A lone tryptophan sits in a loop of the putative pre-16S rRNA nuclease, the target of this design. That loop, the short strand after it and a neighboring helix form the site covered by an 88-residue minibinder.

The target sequence is MRIMGLDVGTKTIGVALSDPLGWTAQGLTTIRRRNLAADLAALKELVRRYGVEELVVGLPRNMNGSLGPQAEAVRAFARHLQAEVGLPVHFFDERLTTVAAGRVLLEADLSRRRRRQVIDQVAATYILQGYLDRLGQNGV

The binder starts as MKVLLDIEYNAYIEDGKLHKLPKQKIYVDVPPGEEEFPVKITVEIDGETFSRKVVVPPEGDYIFVFPFTTKKGKKITIIQLTKVEEIQ

Modelled complex:
């Protein structure tokens, strides 16, 4: 069963994919956002290509745990996505500071060659791996 | 066949700080024709061991992101850039 993880940003969507056994999340690609219809079409093609059966979307929260405008935009996108692909879409709750801090630290630490691809995909991979771990499918 | 998992970048984030870890190489004997195979990755941080089973094909470049909770209750995130390649 393949599960796709998404980090929906304002300018990009980070995409991760699970292995068929549901143990490990792996960064797949980054979608450059254009408009809702184009974004959904790109995701639908990935869903078809990789045989995705479930999606998980990161739900950004403020450090105090509240939802802000970004989270509401992500919820709206997820509703459109679910309608477009006809698959279960779940949320994985995340703290904005943890993801943002990790991204900044990695940007400072990585070589220029690796920086862009790695950073865009790490958040999606974090979201998907966290979701897989909650399912208990990776027993260590 | 023999497969190498070359963990070329290894680090963890704790309390908003990045800490580098030693690079690792893991050698695995895999039956010929396997499309994907399991590997156990183990990382030691401050005397505590963290392990994950990953399933990978015999080639590719992978980003792994492993959240853990330490014995003291601290949340850490291990980040690895791993090259997988078939060798002799």
């Amino acid at each position: 069963m393949r599960i796709m993880g998404l980090d929906v940003g304002t300018k990009t969507i980070g995409v991760a994919l699970s292995d068929p056994l549901g143990w490990t999340a792996q960064g797949l690609t980054t979608i450059r956002r254009r408009n809702l219809a184009a974004d959904l079409a790109a995701l639908k093609e990935l869903v078809r290509r990789y045989g995705v059966e479930e999606l998980v979307v990161g739900l950004p929260r403020n450090m105090n745990g509240s939802l802000g405008p970004q989270a509401e935009a992500v919820r709206a996108f997820a509703r459109h996505l679910q309608a477009e692909v006809g698959l279960p879409v779940h949320f994985f709750d995340e703290r904005l500071t943890t993801v943002a801090a990790g991204r900044v630290l990695l940007e400072a630490d990585l070589s220029r060659r690796r920086r862009r691809q790695v950073i865009d995909q790490v958040a999606a991979t974090y979201i998907l791996q966290g979701y897989l771990d909650r399912l208990g499918q990776n027993g260590v | 066949m023999k497969v190498l998992l070359d963990i070329e970048y290894n680090a963890y984030i704790e309390d908003g700080k990045l800490h580098k870890l030693p690079k690792q190489k893991i050698y695995v004997d895999v039956p010929p024709g396997e499309e994907e195979f399991p590997v156990k990755i183990t990382v030691e941080i401050d005397g505590e061991t963290f392990s994950r089973k990953v399933v990978v094909p015999p080639e590719g470049d992978y980003i792994f992101v492993f959240p853990f909770t330490t014995k003291k209750g601290k949340k850490i995130t291990i980040i690895q850039l791993t090259k997988v390649e078939e060798i002799q």

Every structure and binding outcome described here comes from computational prediction, and none has been measured.

At the start, binder strand 5 lies along the target's W23 and T24, strands 6 and 7 reach the target helix carrying V118, V122 and Y126, and strands 1 and 2 meet the region around target D109. Each mutant is made from the baseline, the best design so far, and compared with it.

## Position 67 in strand 6

The binder's P67 rests against target Q129. What does P67E do to the design?

The mutant scores below the baseline and is dropped. It cannot be placed on the target with confidence, so there are no new contacts to interpret. Possibly the compact, rigid proline suits this spot better than a flexible, charged glutamate.

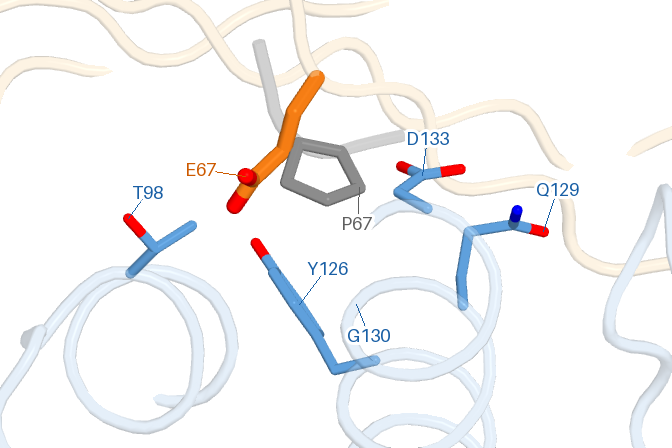
P67E is shown with the old side chain in gray, the new one in orange, and target T98, Y126, Q129, G130 and D133 in blue. Dashes in these pictures mark polar contacts in a single prediction; the discussion ignores those that don't recur across predictions.

## Beside the tryptophan

Binder K53 lies against target W23 and makes a backbone hydrogen bond to target T24. How does K53Q fare?

It scores about level, and the baseline stays. Glutamine loses the tryptophan contact but keeps the hydrogen bond, which suggests that lysine's packing adds little.

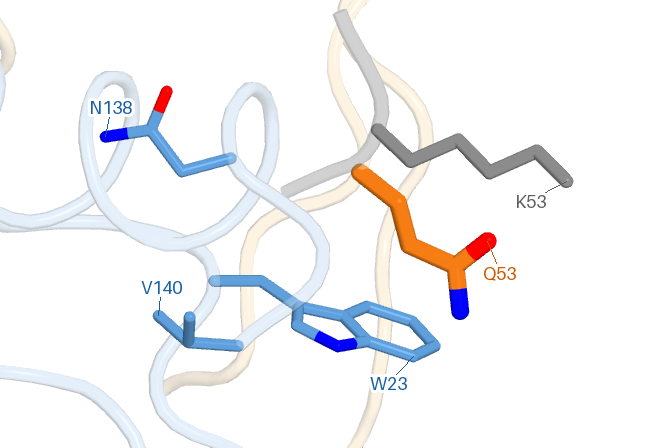
K53Q appears with target W23, N138 and V140.

## Position 82 in strand 7

Binder T82 has no lasting contact with the target. What follows from T82V, which trades a hydroxyl for a methyl group?

This mutant scores above the baseline and replaces it. V82 makes no steady contact either, and binder Y9 loses its hold on target L110, so contacts do not explain the gain. Valine may help stabilize the binder's own sheet.

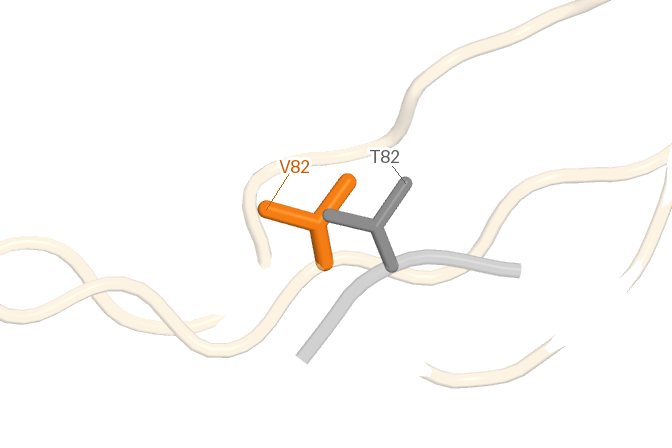
T82V is shown with no target residue near enough to draw.

## A charge reversal

Farther along that strand, binder E85 also lacks a steady partner on the target. Does E85R make a difference?

It scores above the baseline and is carried forward with T82V. The arginine finds no partner itself, but binder E36 and V55 now touch target L21, and binder P38 meets target W23. The benefit may be indirect, through closer seating on the tryptophan loop.

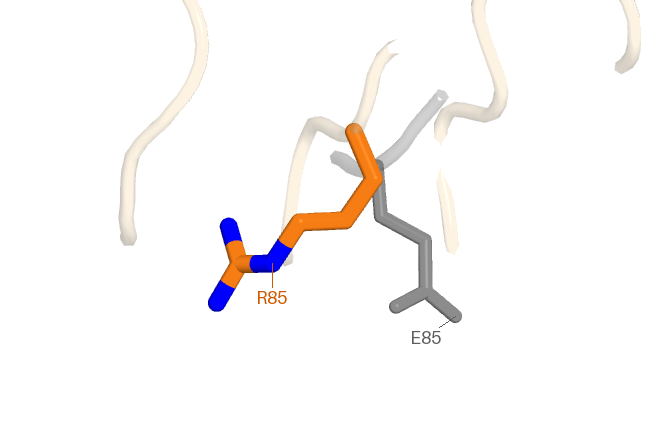
E85R is shown with no target residue within drawing range.

## A ring at position 54

Binder V54 sits against target T24. What happens with the bulkier V54F?

The result is essentially a tie, so valine stays. Phenylalanine touches the same threonine, and its extra surface apparently finds nothing more to cover.

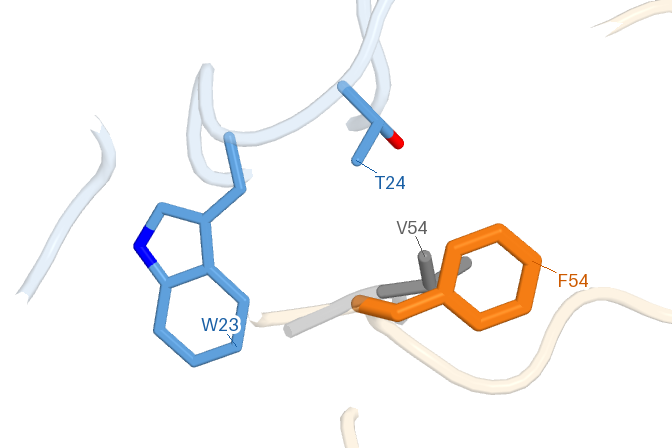
V54F appears beside target W23 and T24.

## A longer acid

D61, in binder strand 6, makes no consistent target contact. Does lengthening it through D61E matter?

The mutant scores on a par with the baseline and is not kept. Glutamate carries the same charge and likewise engages nothing, which probably explains the tie.

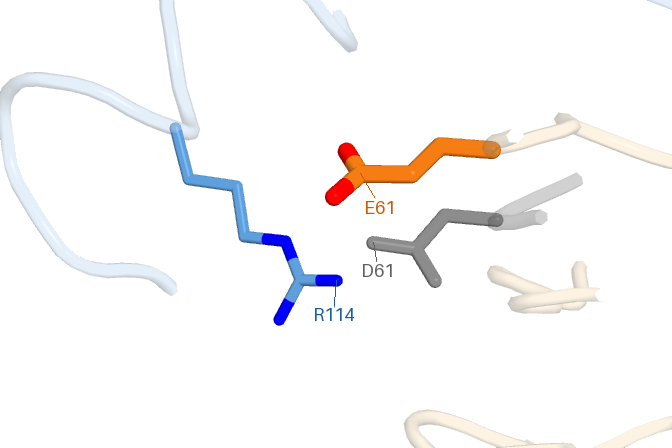
D61E appears with target R114.

## A pair of lysines

Binder K53 touches target W23, while binder K75 has no regular partner. How do K53F and K75F fare together?

The pair scores below the baseline and is discarded. F53 still meets W23 and F75 reaches target R95, T98 and Y126, but binder E36 and F66 lose target L21 and T24, respectively. The new packing may come at the loop's expense, though neither substitution can be blamed alone.

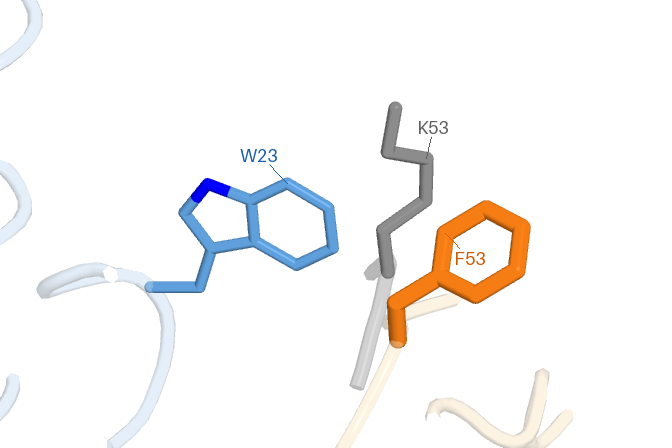
K53F is shown next to target W23.

## Position 9 in strand 1

Binder Y9 began against target L106, D109 and L110, but has no steady contact in the current baseline. What comes of Y9K?

It scores far below the baseline, so tyrosine stays. K9 touches target L106 and binder E36 forms a salt bridge with target R2, yet the contacts to target L21 and W23 that arrived with E85R disappear. The aromatic ring may support the binder's fold and thereby its seating on the loop.

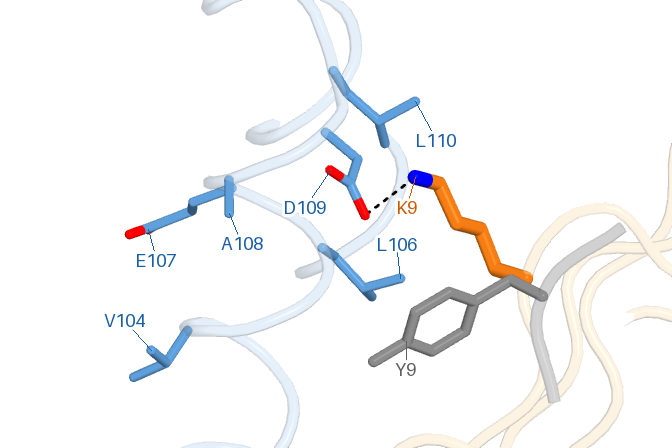
Y9K appears with target V104, L106, E107, A108, D109 and L110.

## Positions 52 and 65

Binder R52 forms a salt bridge with target D133, and binder V65 nestles among target V122, T125 and Y126. Where does R52W with V65S land?

It scores far below the baseline and is dropped, with no reliable binding arrangement predicted. Tryptophan cannot make the salt bridge, and small, polar serine is a poor substitute for valine's hydrophobic packing. Either loss, or both, could be responsible.

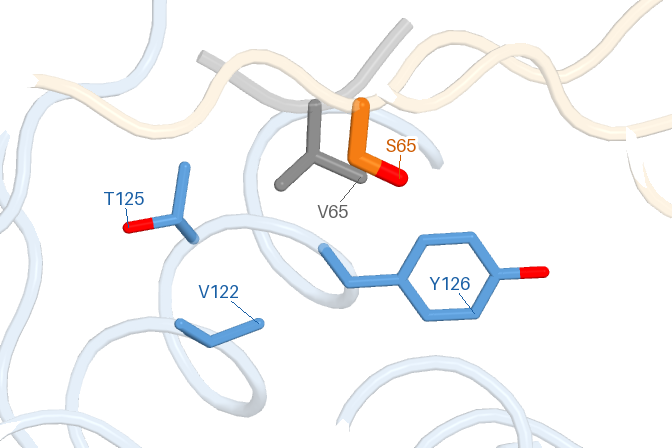
V65S is shown with target V122, T125 and Y126.

## Positions 54 and 81

Binder V54 contacts target T24, while binder L81 now only grazes target L110 and V118. What is the effect of V54I with L81F?

The mutant scores above the baseline, and both substitutions are carried forward. I54 stays on T24, and F81 settles against V118. The ring's broader hydrophobic surface is a plausible source of the gain, but neither substitution is tested alone.

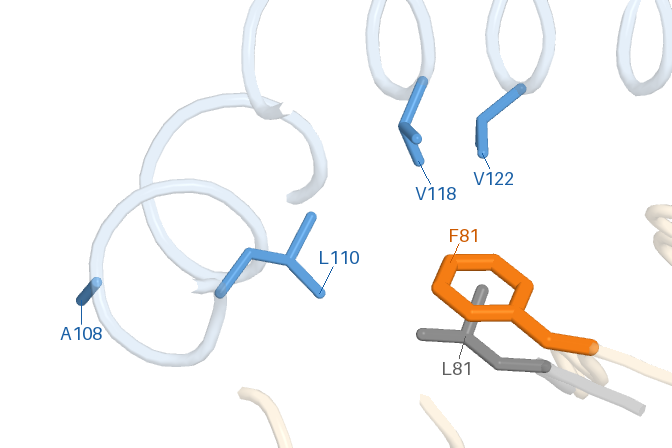
L81F appears with target A108, L110, V118 and V122.

## Positions 18 and 54

Binder L18, in strand 2, no longer has a steady target contact, and binder I54 lies on target T24. How does L18V combined with I54W compare?

This pair scores below the baseline and is set aside. V18 picks up target R103, V104 and E107, while W54 still touches only T24. The contacts leave the drop unexplained, although tryptophan could be too bulky or the shorter valine could disturb the binder's packing.

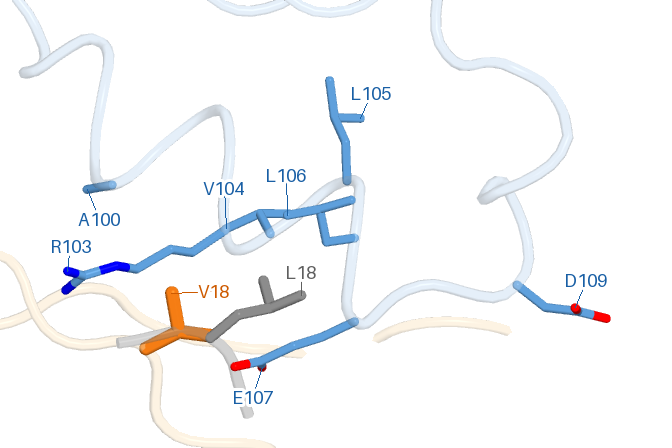
L18V appears with target A100, R103, V104, L105, L106, E107 and D109.

## Facing the tyrosine

Binder T77 leans on target Y126. What changes with T77V, a substitution of similar shape?

The mutant scores roughly even with the baseline, which keeps threonine. Valine holds the same contact, suggesting that the hydroxyl is dispensable. Binder K20 also touches target E107, and binder K75 forms a salt bridge with target E94, without evident benefit.

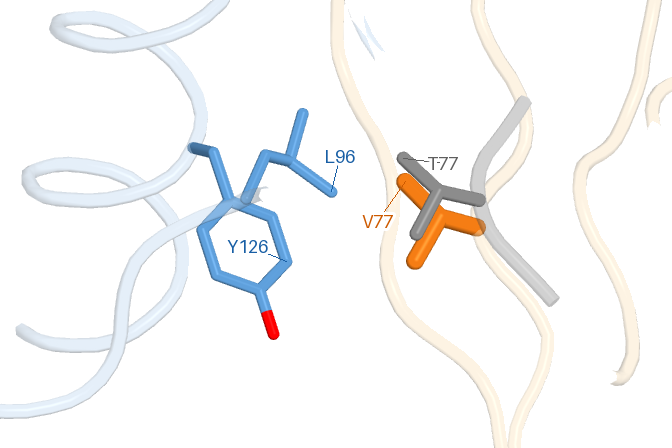
T77V is shown with target L96 and Y126.

## Position 8 in strand 1

Binder E8 originally formed a salt bridge with target R114, but now has no stable partner. How does the design respond to E8P?

It scores much as before, and the baseline stands. P8 makes no steady contact, the same K20 and K75 contacts appear as with T77V, and binder I63 loses target V122. Proline often disrupts strands, but this position seems to tolerate it.

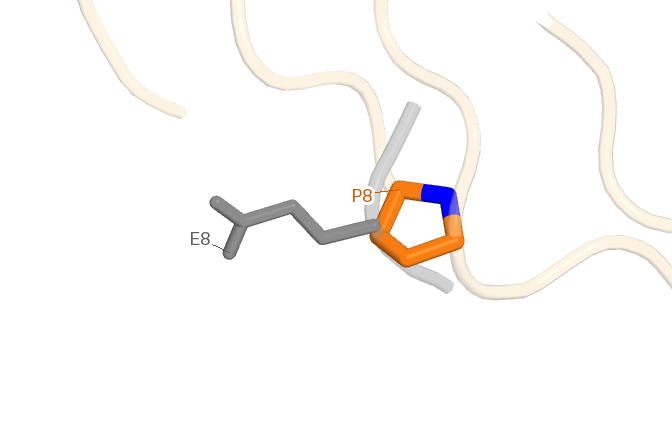
E8P is shown with no target residue close enough to include.

## Positions 63 and 65

Binder I63 touches target V118, Q121 and V122 and shares a backbone hydrogen bond with target G27. Binder V65 meets target V122, T125 and Y126. What does enlarging both, through I63F and V65I, do?

The mutant scores far below the baseline and is not kept. F63 contacts V122 and T125 but loses V118, Q121 and the hydrogen bond, while I65 retains only T125 and Y126. The combined bulk probably pushes strand 6 out of position.

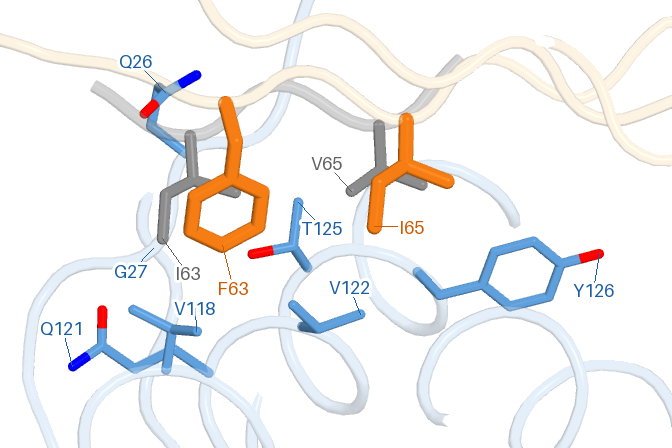
I63F and V65I appear with target Q26, G27, V118, Q121, V122, T125 and Y126.

## Position 81 in strand 7

Binder F81 rests on target V118. How does F81I, which keeps the position hydrophobic, turn out?

Isoleucine scores below the baseline, so phenylalanine remains. I81 touches target R114 and V118, and salt bridges return from binder E8 and K20 to target R114 and D109, but binder I63 loses target V122. The ring may seat the binder on the helix in a way those salt bridges cannot replace.

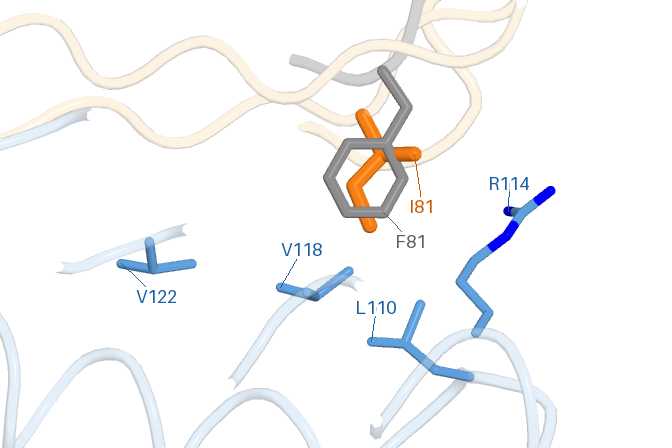
F81I is shown with target L110, R114, V118 and V122.

## Positions 65 and 77

Binder V65 and T77 both touch target Y126, with V65 also meeting target V122 and T125. What results from V65I with T77W?

Together they score far below the baseline and are dropped. I65 keeps valine's partners, W77 packs against Y126 and hydrogen bonds to it, and binder K20 gains target E107. These contacts do not account for the fall, though crowding might. V65I is suspect because both mutants carrying it fare badly, but it is never isolated.

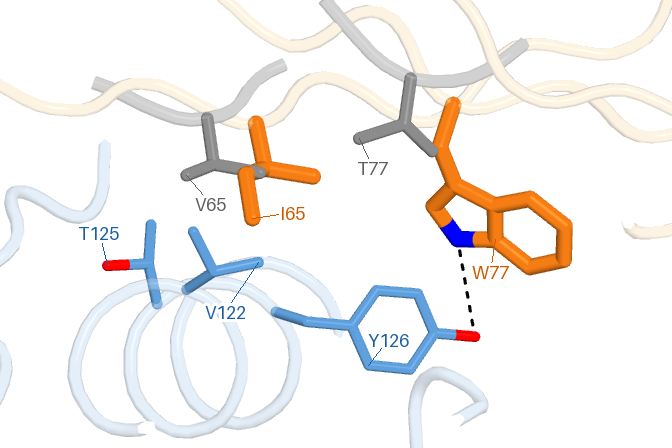
V65I and T77W appear with target V122, T125 and Y126.

## What the target asks of a binder

The best design overall carries V54I, L81F, T82V and E85R. It scores far above the starting design, and its interface is predicted with confidence.

Its sequence is MKVLLDIEYNAYIEDGKLHKLPKQKIYVDVPPGEEEFPVKITVEIDGETFSRKIVVPPEGDYIFVFPFTTKKGKKITIIQFVKVREIQ

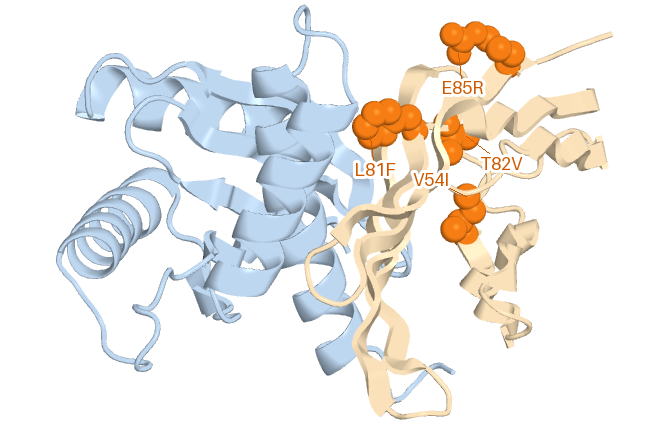
The final complex has the target in pale blue, the binder in pale orange, and side chains that differ from the start as orange spheres.

The predictions favor a sheet that covers the target's tryptophan loop and helix together. On the loop, binder E36, P38, K53, I54, V55 and F66 supply packing surface for target D19, L21, W23 and T24. The binder's aromatic Y62 and F64 cover target Q26, and the backbone of I63 pairs with target G27. There is some latitude here, since binder position 53 accepts glutamine and position 54 accepts several hydrophobic side chains.

Along the helix, the predictions favor modest aliphatic side chains at binder I63, V65 and I79, threonine or valine at 77, and phenylalanine over isoleucine at 81. They also favor keeping binder P67 against target Q129, and the best design retains the salt bridge from binder R52 to target D133. Away from steady contact, binder Y9, V82 and R85 are preferred to the alternatives tried.

The changes to avoid, by these predictions, are enlarging pairs of residues that face target V122, T125 and Y126, and removing the hydrophobic packing there together with the salt bridge. Extra contacts at the rim are no guarantee of better predicted binding, especially when contacts on the loop or helix are lost.